# Designing a nanobody against bacterial cytidine deaminase

The target is a bacterial cytidine deaminase, with this sequence: MNPEYQPLVDAARAALPLAQARYSGFRVAAALLCGDGTIVTGINVECSSYGGTICAERSALVGALSQGKSGFRAIAIATETEGPTMPCGICRQLLHDYAPGATVIAAGSNATAITTLRELLPHAFTL

The starting binder is a nanobody (VHH): EVQLVESGGGVVQPGGSLRLSCVASRISSFFLLNAWYRQTPGNQRDWLATIVGDSLTSYADSVKGRFTVSRDNAKNTVYLQMNSLRPEDTALYYCRDLVNDYWGQGTLVTVSS

Modelled complex:
């Protein structure tokens, strides 16, 4: 366990009941720590057109950007699985674009993994 | 490069209080996700408290109700207020930037009569 990250993980977990996982039942929530010290949460939102599904970390980032937030330092991702679930490739690239130095905390029910965006996407595409 | 500097340690009697400070020398945003730890000789560092942003905190059971973590954004400073100190609180106290994994050099707290 990594108790030092628990407050951000708990913020993500508190958002889990809001997740819109109507097709899979696989609920994900995220809590994004912004540069001004605020936390913006996000949930996955599934779409019947499978390419239209929005992951929790993207939902949080888009919401934070729409509120004028910046300087993202960390993101916690909470799932109901026993082990942690890492961001998908699309979310890794999007987080790299807006939060390249952020710490990523992925928490399942029984285990937590701590890493960075740089470790998750070490040779990120850049323009 | 970020330097974290702890201060405020010293010798205090059981039941006393101390306030530790942790200052970052270069970047104000480094204090958005911070923790305090302590270490006794021959042991690993024990997590004590975390502060996230301005107000989200968590504490180890051993210090809950006695220790309070807080921060002052204008001063780039994180504090650990330690009340009702006990001899077993004697340790070297460290702050940590959890985002960048930087540690300070520690400040010594000794609780003895």

The site includes a helical stretch of the target (Pro3 to Leu8, and Ala11), strand residues Leu33, Gly37, Ile39, Arg73, Ala74, Thr103 and Ile105, and loop residue Gly35. Numbering runs sequentially along each chain and follows no antibody scheme.

All structures and binding outcomes here are computed, not measured. Each candidate is made from and compared with the template, the best design so far.

## Candidate 1

What happens with Leu32Phe in CDR1 and Leu56Phe in CDR2?

Prediction: The pair is computed to be strongly unfavorable. In the template, Leu32 rests against target Gly35 and Arg73, and Leu56 against target Pro7 and Ile39. The candidate has no reliable pose; either ring may be a poor fit.

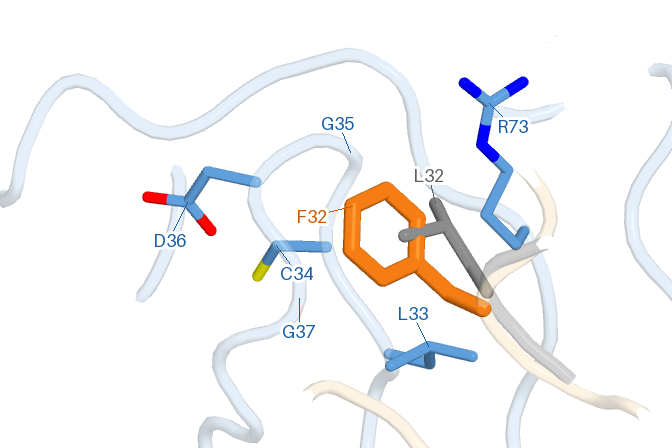
Leu32Phe near target Gly35 and Arg73, with the old side chain gray, the new one orange and target residues blue. Here and below, any dashes link polar atoms that lie close in one sampled model; some don't hold up in repeat predictions, and the text doesn't count them.

## Candidate 2

How does Ser29Ala in CDR1 affect binding?

Prediction: It is computed to be roughly neutral, and the template stays. Ser29 hydrogen-bonds to target Arg73, while alanine lacks the hydroxyl and makes no lasting contact. That bond apparently contributes little.

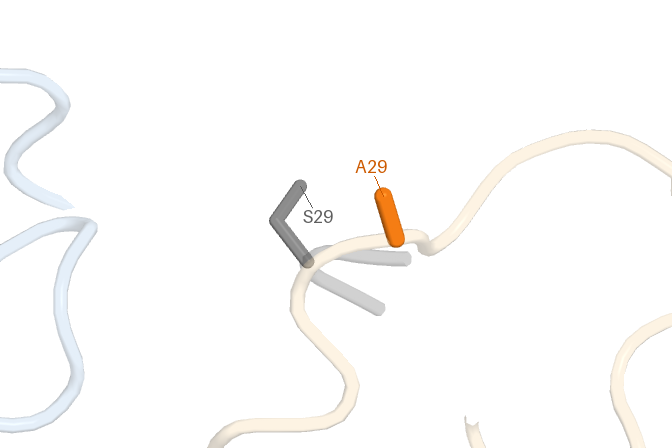
Ser29Ala, with the old binder overlaid on the new pose and no target residue near enough to draw.

## Candidate 3

What follows from Ala35Ser in CDR1 with Leu98Tyr in CDR3?

Prediction: Together they are computed to be highly unfavorable. Ala35 only grazes target Glu4, whereas Leu98 lies against target Glu4 and Tyr5, its backbone hydrogen-bonding to the latter. Tyrosine may crowd this spot, but no dependable pose emerges to show it.

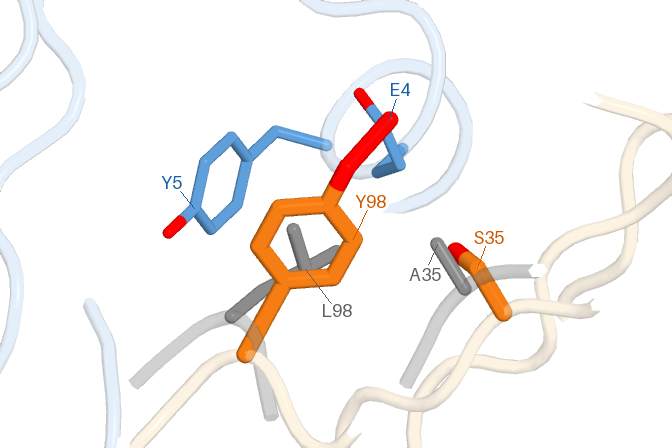
Leu98Tyr and Ala35Ser beside target Glu4 and Tyr5.

## Candidate 4

How do the neighboring CDR1 mutations Leu32Thr and Leu33Phe fare?

Prediction: They are computed to be strongly favorable, and the candidate becomes the template. Binder Leu33 meets only target Tyr5, but Phe33 also reaches target Leu8, Leu33, Ala74 and Ile105. Thr32 keeps the contact with target Arg73 and trades Gly35 for Leu33. The ring plausibly fills a hydrophobic pocket between helix and strands, though the two mutations are not tested separately.

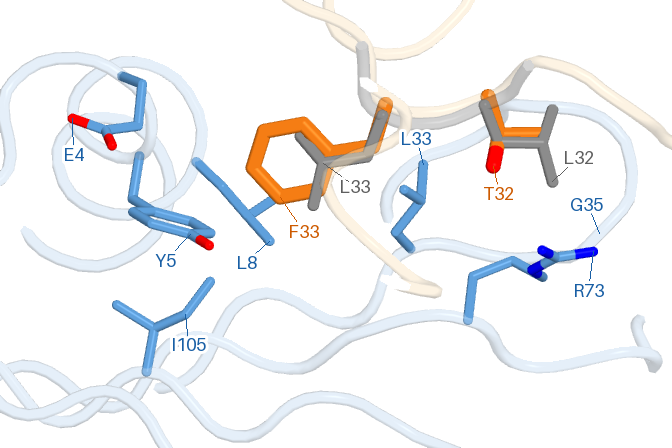
Leu33Phe and Leu32Thr among target Tyr5, Leu8, Leu33, Arg73 and Ile105.

## Candidate 5

What is the effect of Phe33Tyr and Ala35Gln in CDR1?

Prediction: The effect is computed to be very unfavorable, with no trustworthy pose. Tyrosine could push a hydroxyl into the largely nonpolar pocket around target Leu8 and Ile105. Alternatively, glutamine may lack room where Ala35 skims target Glu4.

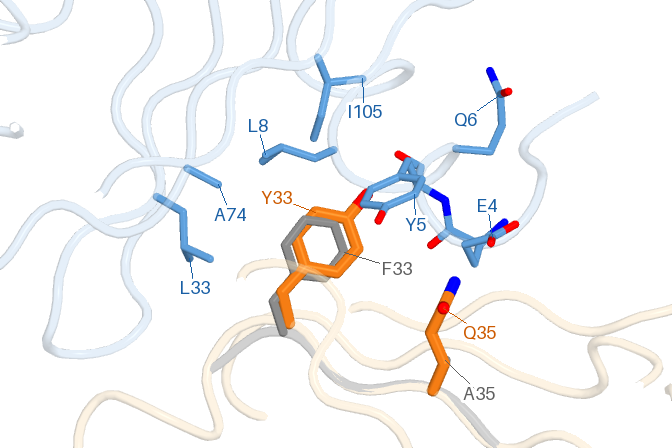
Phe33Tyr and Ala35Gln overlaid on the earlier pose, near target Glu4, Tyr5, Leu8 and Ile105.

## Candidate 6

Does Val99Leu in CDR3 change binding?

Prediction: It is computed to make little difference, so the template stays. Val99 touches target Arg73 and makes a backbone hydrogen bond to target Thr103. Leucine loses that bond but lies against target Arg73, Ala74 and Thr103. Elsewhere, binder Val52 reaches target Leu8, and the Leu98 backbone bonds to target Tyr5. Gains and loss may cancel.

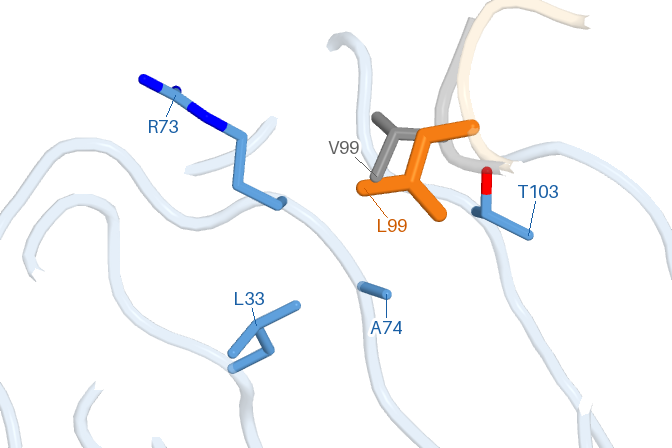
Val99Leu beside target Arg73, Ala74 and Thr103.

## Candidate 7

What results from Leu56Tyr in CDR2 with Leu98Phe in CDR3?

Prediction: This combination is computed to be strongly unfavorable. Both rings keep the leucines' partners, Tyr56 adds target Ala11, and binder Thr32 and Val52 gain contacts. However, Phe33 loses target Leu8 and Ile105, and binder Arg96 loses its salt bridge to target Glu4. The added bulk may shift the binder away from more valuable interactions.

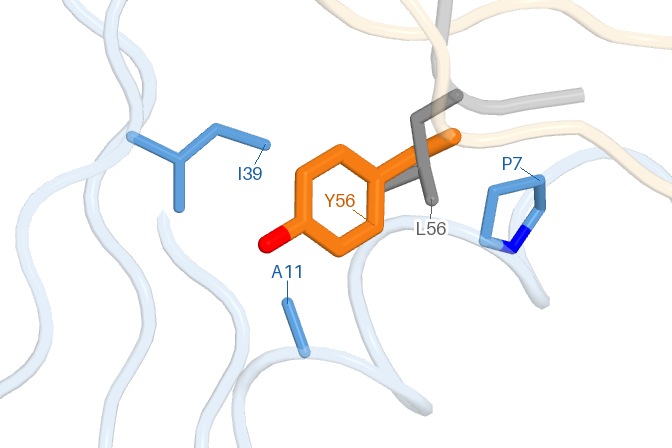
Leu56Tyr beside target Pro7, Ala11 and Ile39.

## Candidate 8

How does the binder respond to Phe30Glu in CDR1 and Leu56Gln in CDR2?

Prediction: The pair is computed to be markedly unfavorable. Phe30 only brushes target Gly35 and Arg73, and Glu30 gains a salt bridge to that arginine. Gln56 retains target Ile39 but loses Pro7. The new charge pair may not repay the loss of hydrophobic side chains.

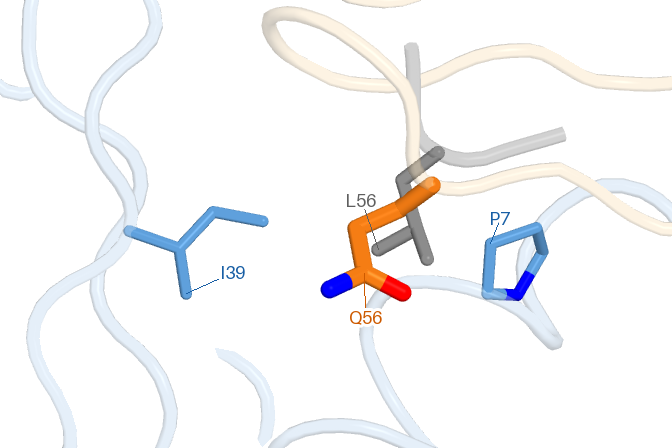
Leu56Gln near target Pro7 and Ile39.

## Candidate 9

What do Gly53Asp and Leu56Ile do in CDR2?

Prediction: They are computed to be highly unfavorable, and the pose becomes uncertain. Gly53 lightly touches target Leu33 and Gly37, a poor setting for a charge. Isoleucine stays hydrophobic, but its branching could alter the fit against target Pro7 and Ile39.

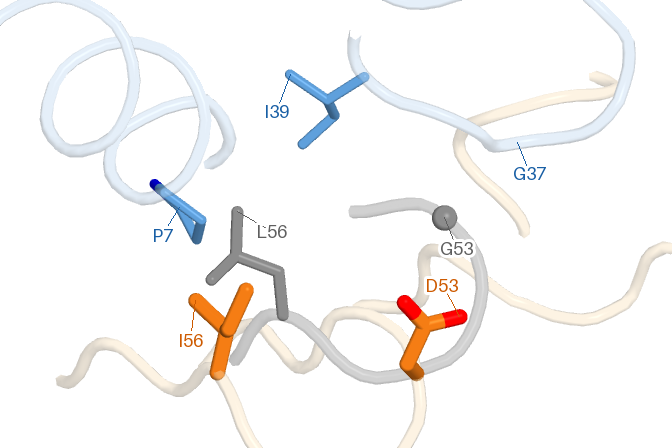
Leu56Ile and Gly53Asp near target Pro7, Gly37 and Ile39.

## Candidate 10

What comes of Leu98Val and Asn100Asp in CDR3?

Prediction: The pair is computed to be favorable and enters the template. Val98 keeps leucine's contacts with target Glu4 and Tyr5. Asn100 hardly reaches target Arg73, whereas Asp100 forms a salt bridge with it, as binder Asp97 now does too. Phe33 loses target Ile105 and Val99 its bond to target Thr103. Better charge pairing may outweigh these losses, though valine could also contribute.

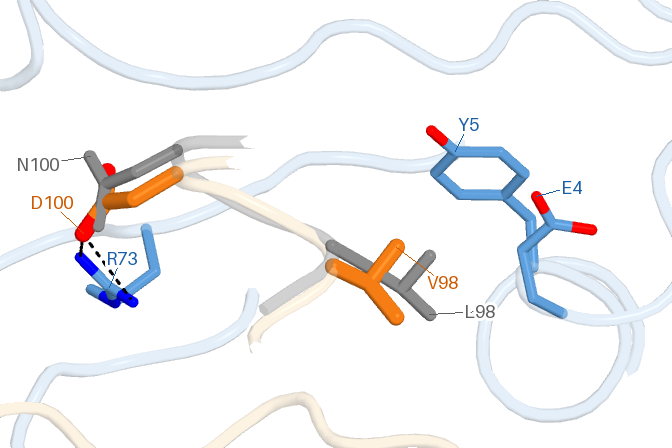
Leu98Val and Asn100Asp with target Glu4, Tyr5 and Arg73.

## Candidate 11

How does Arg96Phe in CDR3 fare?

Prediction: This single mutation is computed to be strongly unfavorable. Arg96 forms a salt bridge with target Glu4, while the uncharged ring finds no steady partner. Binder Asp97 also loses its bridge to target Arg73, suggesting that Arg96 helps position the loop.

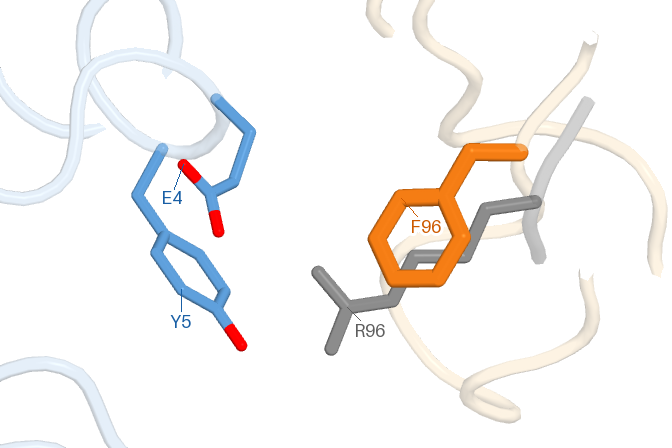
Arg96Phe near target Glu4 and Tyr5.

## Candidate 12

What happens when Phe30Ser in CDR1 accompanies Gly53Leu in CDR2?

Prediction: The result is computed to be very unfavorable, without a reliable pose. In this template, Phe30 lies against target Gly71 and Arg73, its backbone hydrogen-bonding to the arginine. Serine would give up much of that surface, and Leu53 may crowd target Leu33 and Gly37.

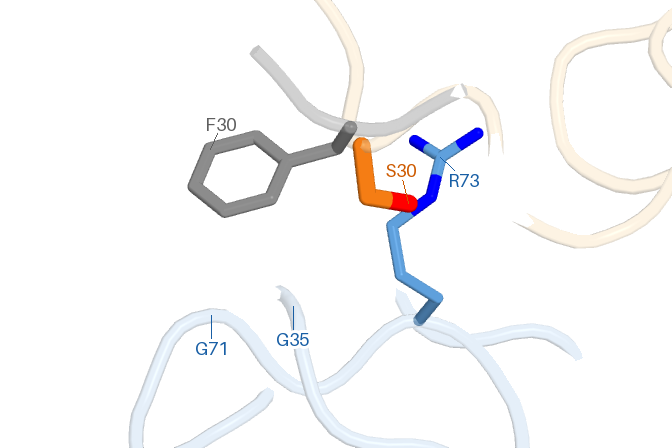
Phe30Ser overlaid on the earlier pose, near target Gly35, Gly71 and Arg73.

## Candidate 13

What is the effect of Arg96Lys in CDR3?

Prediction: It is computed to be unfavorable, though less so than phenylalanine. Lysine preserves the salt bridge to target Glu4, but binder Asp97 again loses target Arg73. Positive charge seems to be only part of the requirement; arginine's reach and flat, hydrogen-bonding tip may matter too.

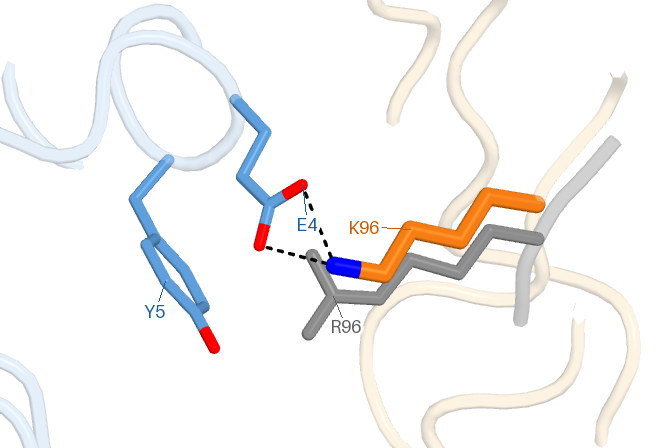
Arg96Lys beside target Glu4 and Tyr5.

## Candidate 14

How do Thr32Asn in CDR1 and Gly53Leu in CDR2 perform together?

Prediction: They are computed to be strongly unfavorable, and no clear pose forms. Thr32 rests on target Leu33 and Gly37, which Gly53 also skims. Each candidate that replaces Gly53 has fared badly, hinting at limited room, but always alongside another mutation.

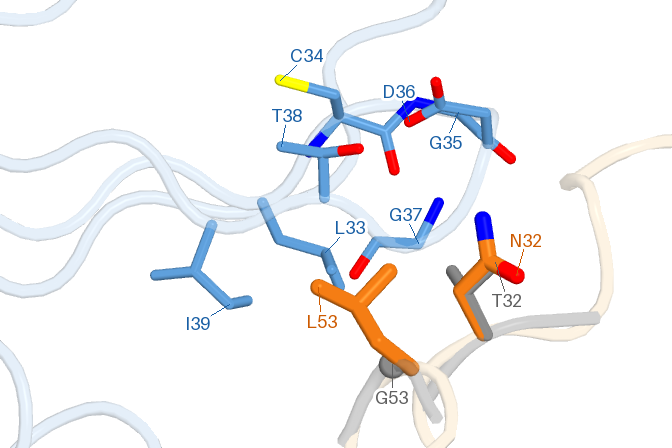
Thr32Asn and Gly53Leu overlaid on the earlier pose, along target Leu33 to Ile39.

## Candidate 15

What follows from Asp97Glu and Val98Arg in CDR3?

Prediction: These mutations are computed to be highly unfavorable, leaving no dependable pose. Glutamate lengthens the side chain that pairs with target Arg73. Arginine replaces a compact hydrophobic group against target Glu4 and Tyr5, and may be too bulky despite the nearby negative charge.

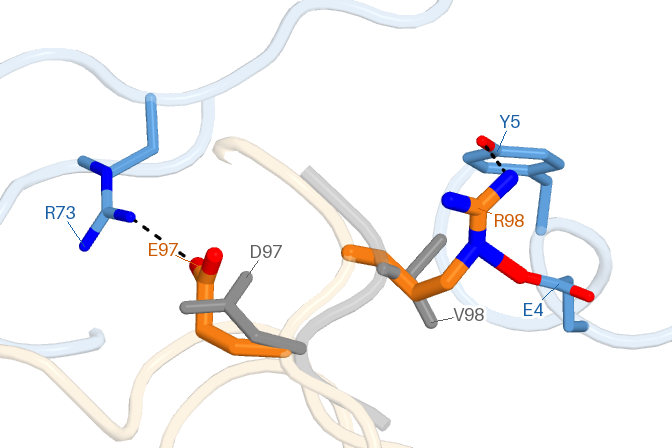
Val98Arg and Asp97Glu near target Glu4, Tyr5 and Arg73.

## Candidate 16

What do Thr32Trp in CDR1 and Asp97Trp in CDR3 do?

Prediction: The pair is computed to be about neutral and is not kept. Trp32 retains target Leu33 and Gly37, adds Asp36 and hydrogen-bonds to the Gly35 backbone. Trp97 gives up the salt bridge to target Arg73 and finds no stable contact. Binder Phe30 also loses its backbone bond, and Leu56 loses target Pro7. The gains at position 32 may offset these losses.

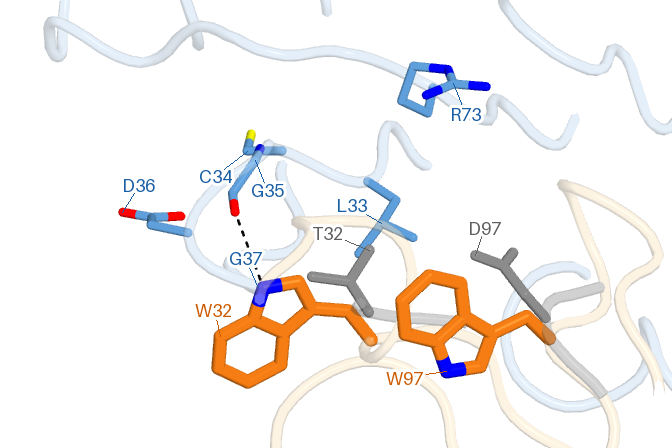
Thr32Trp and Asp97Trp near target Leu33 to Gly37 and Arg73.

## Candidate 17

How does the binder fare with Phe33Leu in CDR1 and Leu56Ala in CDR2?

Prediction: The change is computed to be sharply unfavorable. Leucine at 33 keeps target Tyr5 and Leu33 but loses Leu8 and Ala74. Ala56 scarcely reaches target Pro7 and Ile39, and the Asp97 salt bridge disappears. New contacts from binder Thr32, Tyr37 and Val52 apparently cannot make up for the thinner hydrophobic packing.

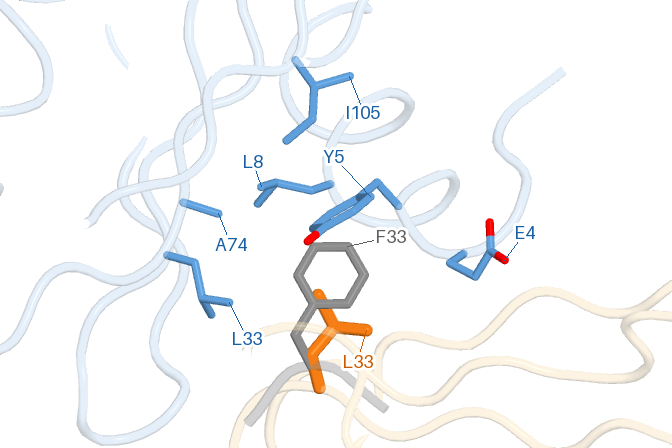
Phe33Leu among target Tyr5, Leu8, Leu33 and Ala74.

## Candidate 18

What results from Val52Thr and Gly53Pro in CDR2?

Prediction: Together they are computed to be very unfavorable, and the pose is unresolved. Threonine would bring a hydroxyl to where Val52 meets nonpolar target Pro7 and Leu33. Proline restricts the backbone far more than glycine and could reshape the loop.

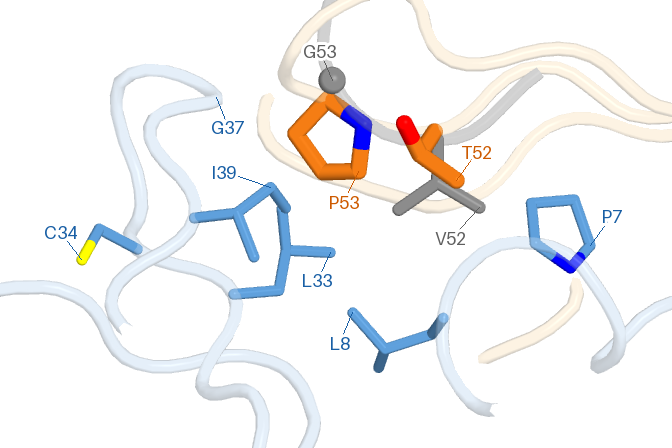
Val52Thr and Gly53Pro overlaid on the earlier pose, near target Pro7, Leu33 and Gly37.

## Candidate 19

What does Val99Leu in CDR3 do in the present template?

Prediction: Here it is computed to be favorable, and it is kept. Leucine extends valine's contact with target Arg73 to Ala74 and Thr103. Binder Thr32 loses target Gly37, Phe33 loses target Ala74, and framework Tyr37 loses its hydrogen bond to target Glu4. Unlike in candidate 6, Val99 has no backbone bond to target Thr103 to give up, which may explain the different outcome.

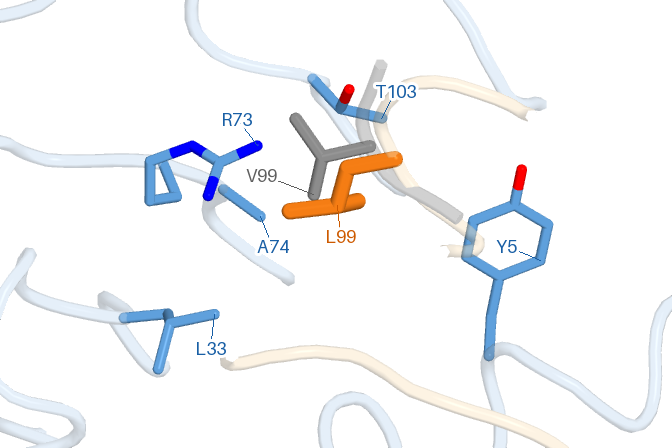
Val99Leu among target Tyr5, Leu33, Arg73, Ala74 and Thr103.

## The resulting design

Candidate 19 is the best overall, carrying Leu32Thr, Leu33Phe, Leu98Val, Val99Leu and Asn100Asp. It has a confidently modelled interface and is predicted to bind far better than the starting nanobody.

Its sequence is: EVQLVESGGGVVQPGGSLRLSCVASRISSFFTFNAWYRQTPGNQRDWLATIVGDSLTSYADSVKGRFTVSRDNAKNTVYLQMNSLRPEDTALYYCRDVLDDYWGQGTLVTVSS

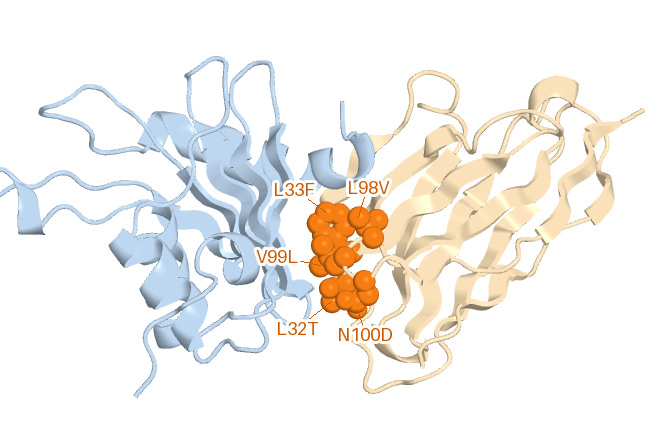
The final complex, with the target pale blue, the binder pale orange and side chains that differ from the start as orange spheres.

## What this target wants from a binder

The predictions favor hydrophobic packing supported by charge pairs. Binder Phe33 sits against target Tyr5, Leu8 and Leu33. Binder Val52 and Leu56 cover target Pro7, Leu33 and Ile39, while Trp47, Thr50 and Ser58 line the target helix. In CDR3, the favored arrangement is a compact Val98 against target Glu4 and Tyr5, with Leu99 reaching target Ala74 and Thr103.

Target Glu4 is best matched by arginine at binder position 96, where lysine and especially phenylalanine are predicted to do worse. Target Arg73 pairs with binder Asp100 and supports Phe30. Binder Ser29 appears dispensable, and position 32 can hold threonine or, with Trp97, tryptophan.

The predictions disfavor candidates that replace Phe30, Phe33, Ala35, Val52, Gly53 or Leu56, or put aromatic or charged bulk at position 98. These warnings come from paired mutations, so they are less certain for any one position than the case for Arg96.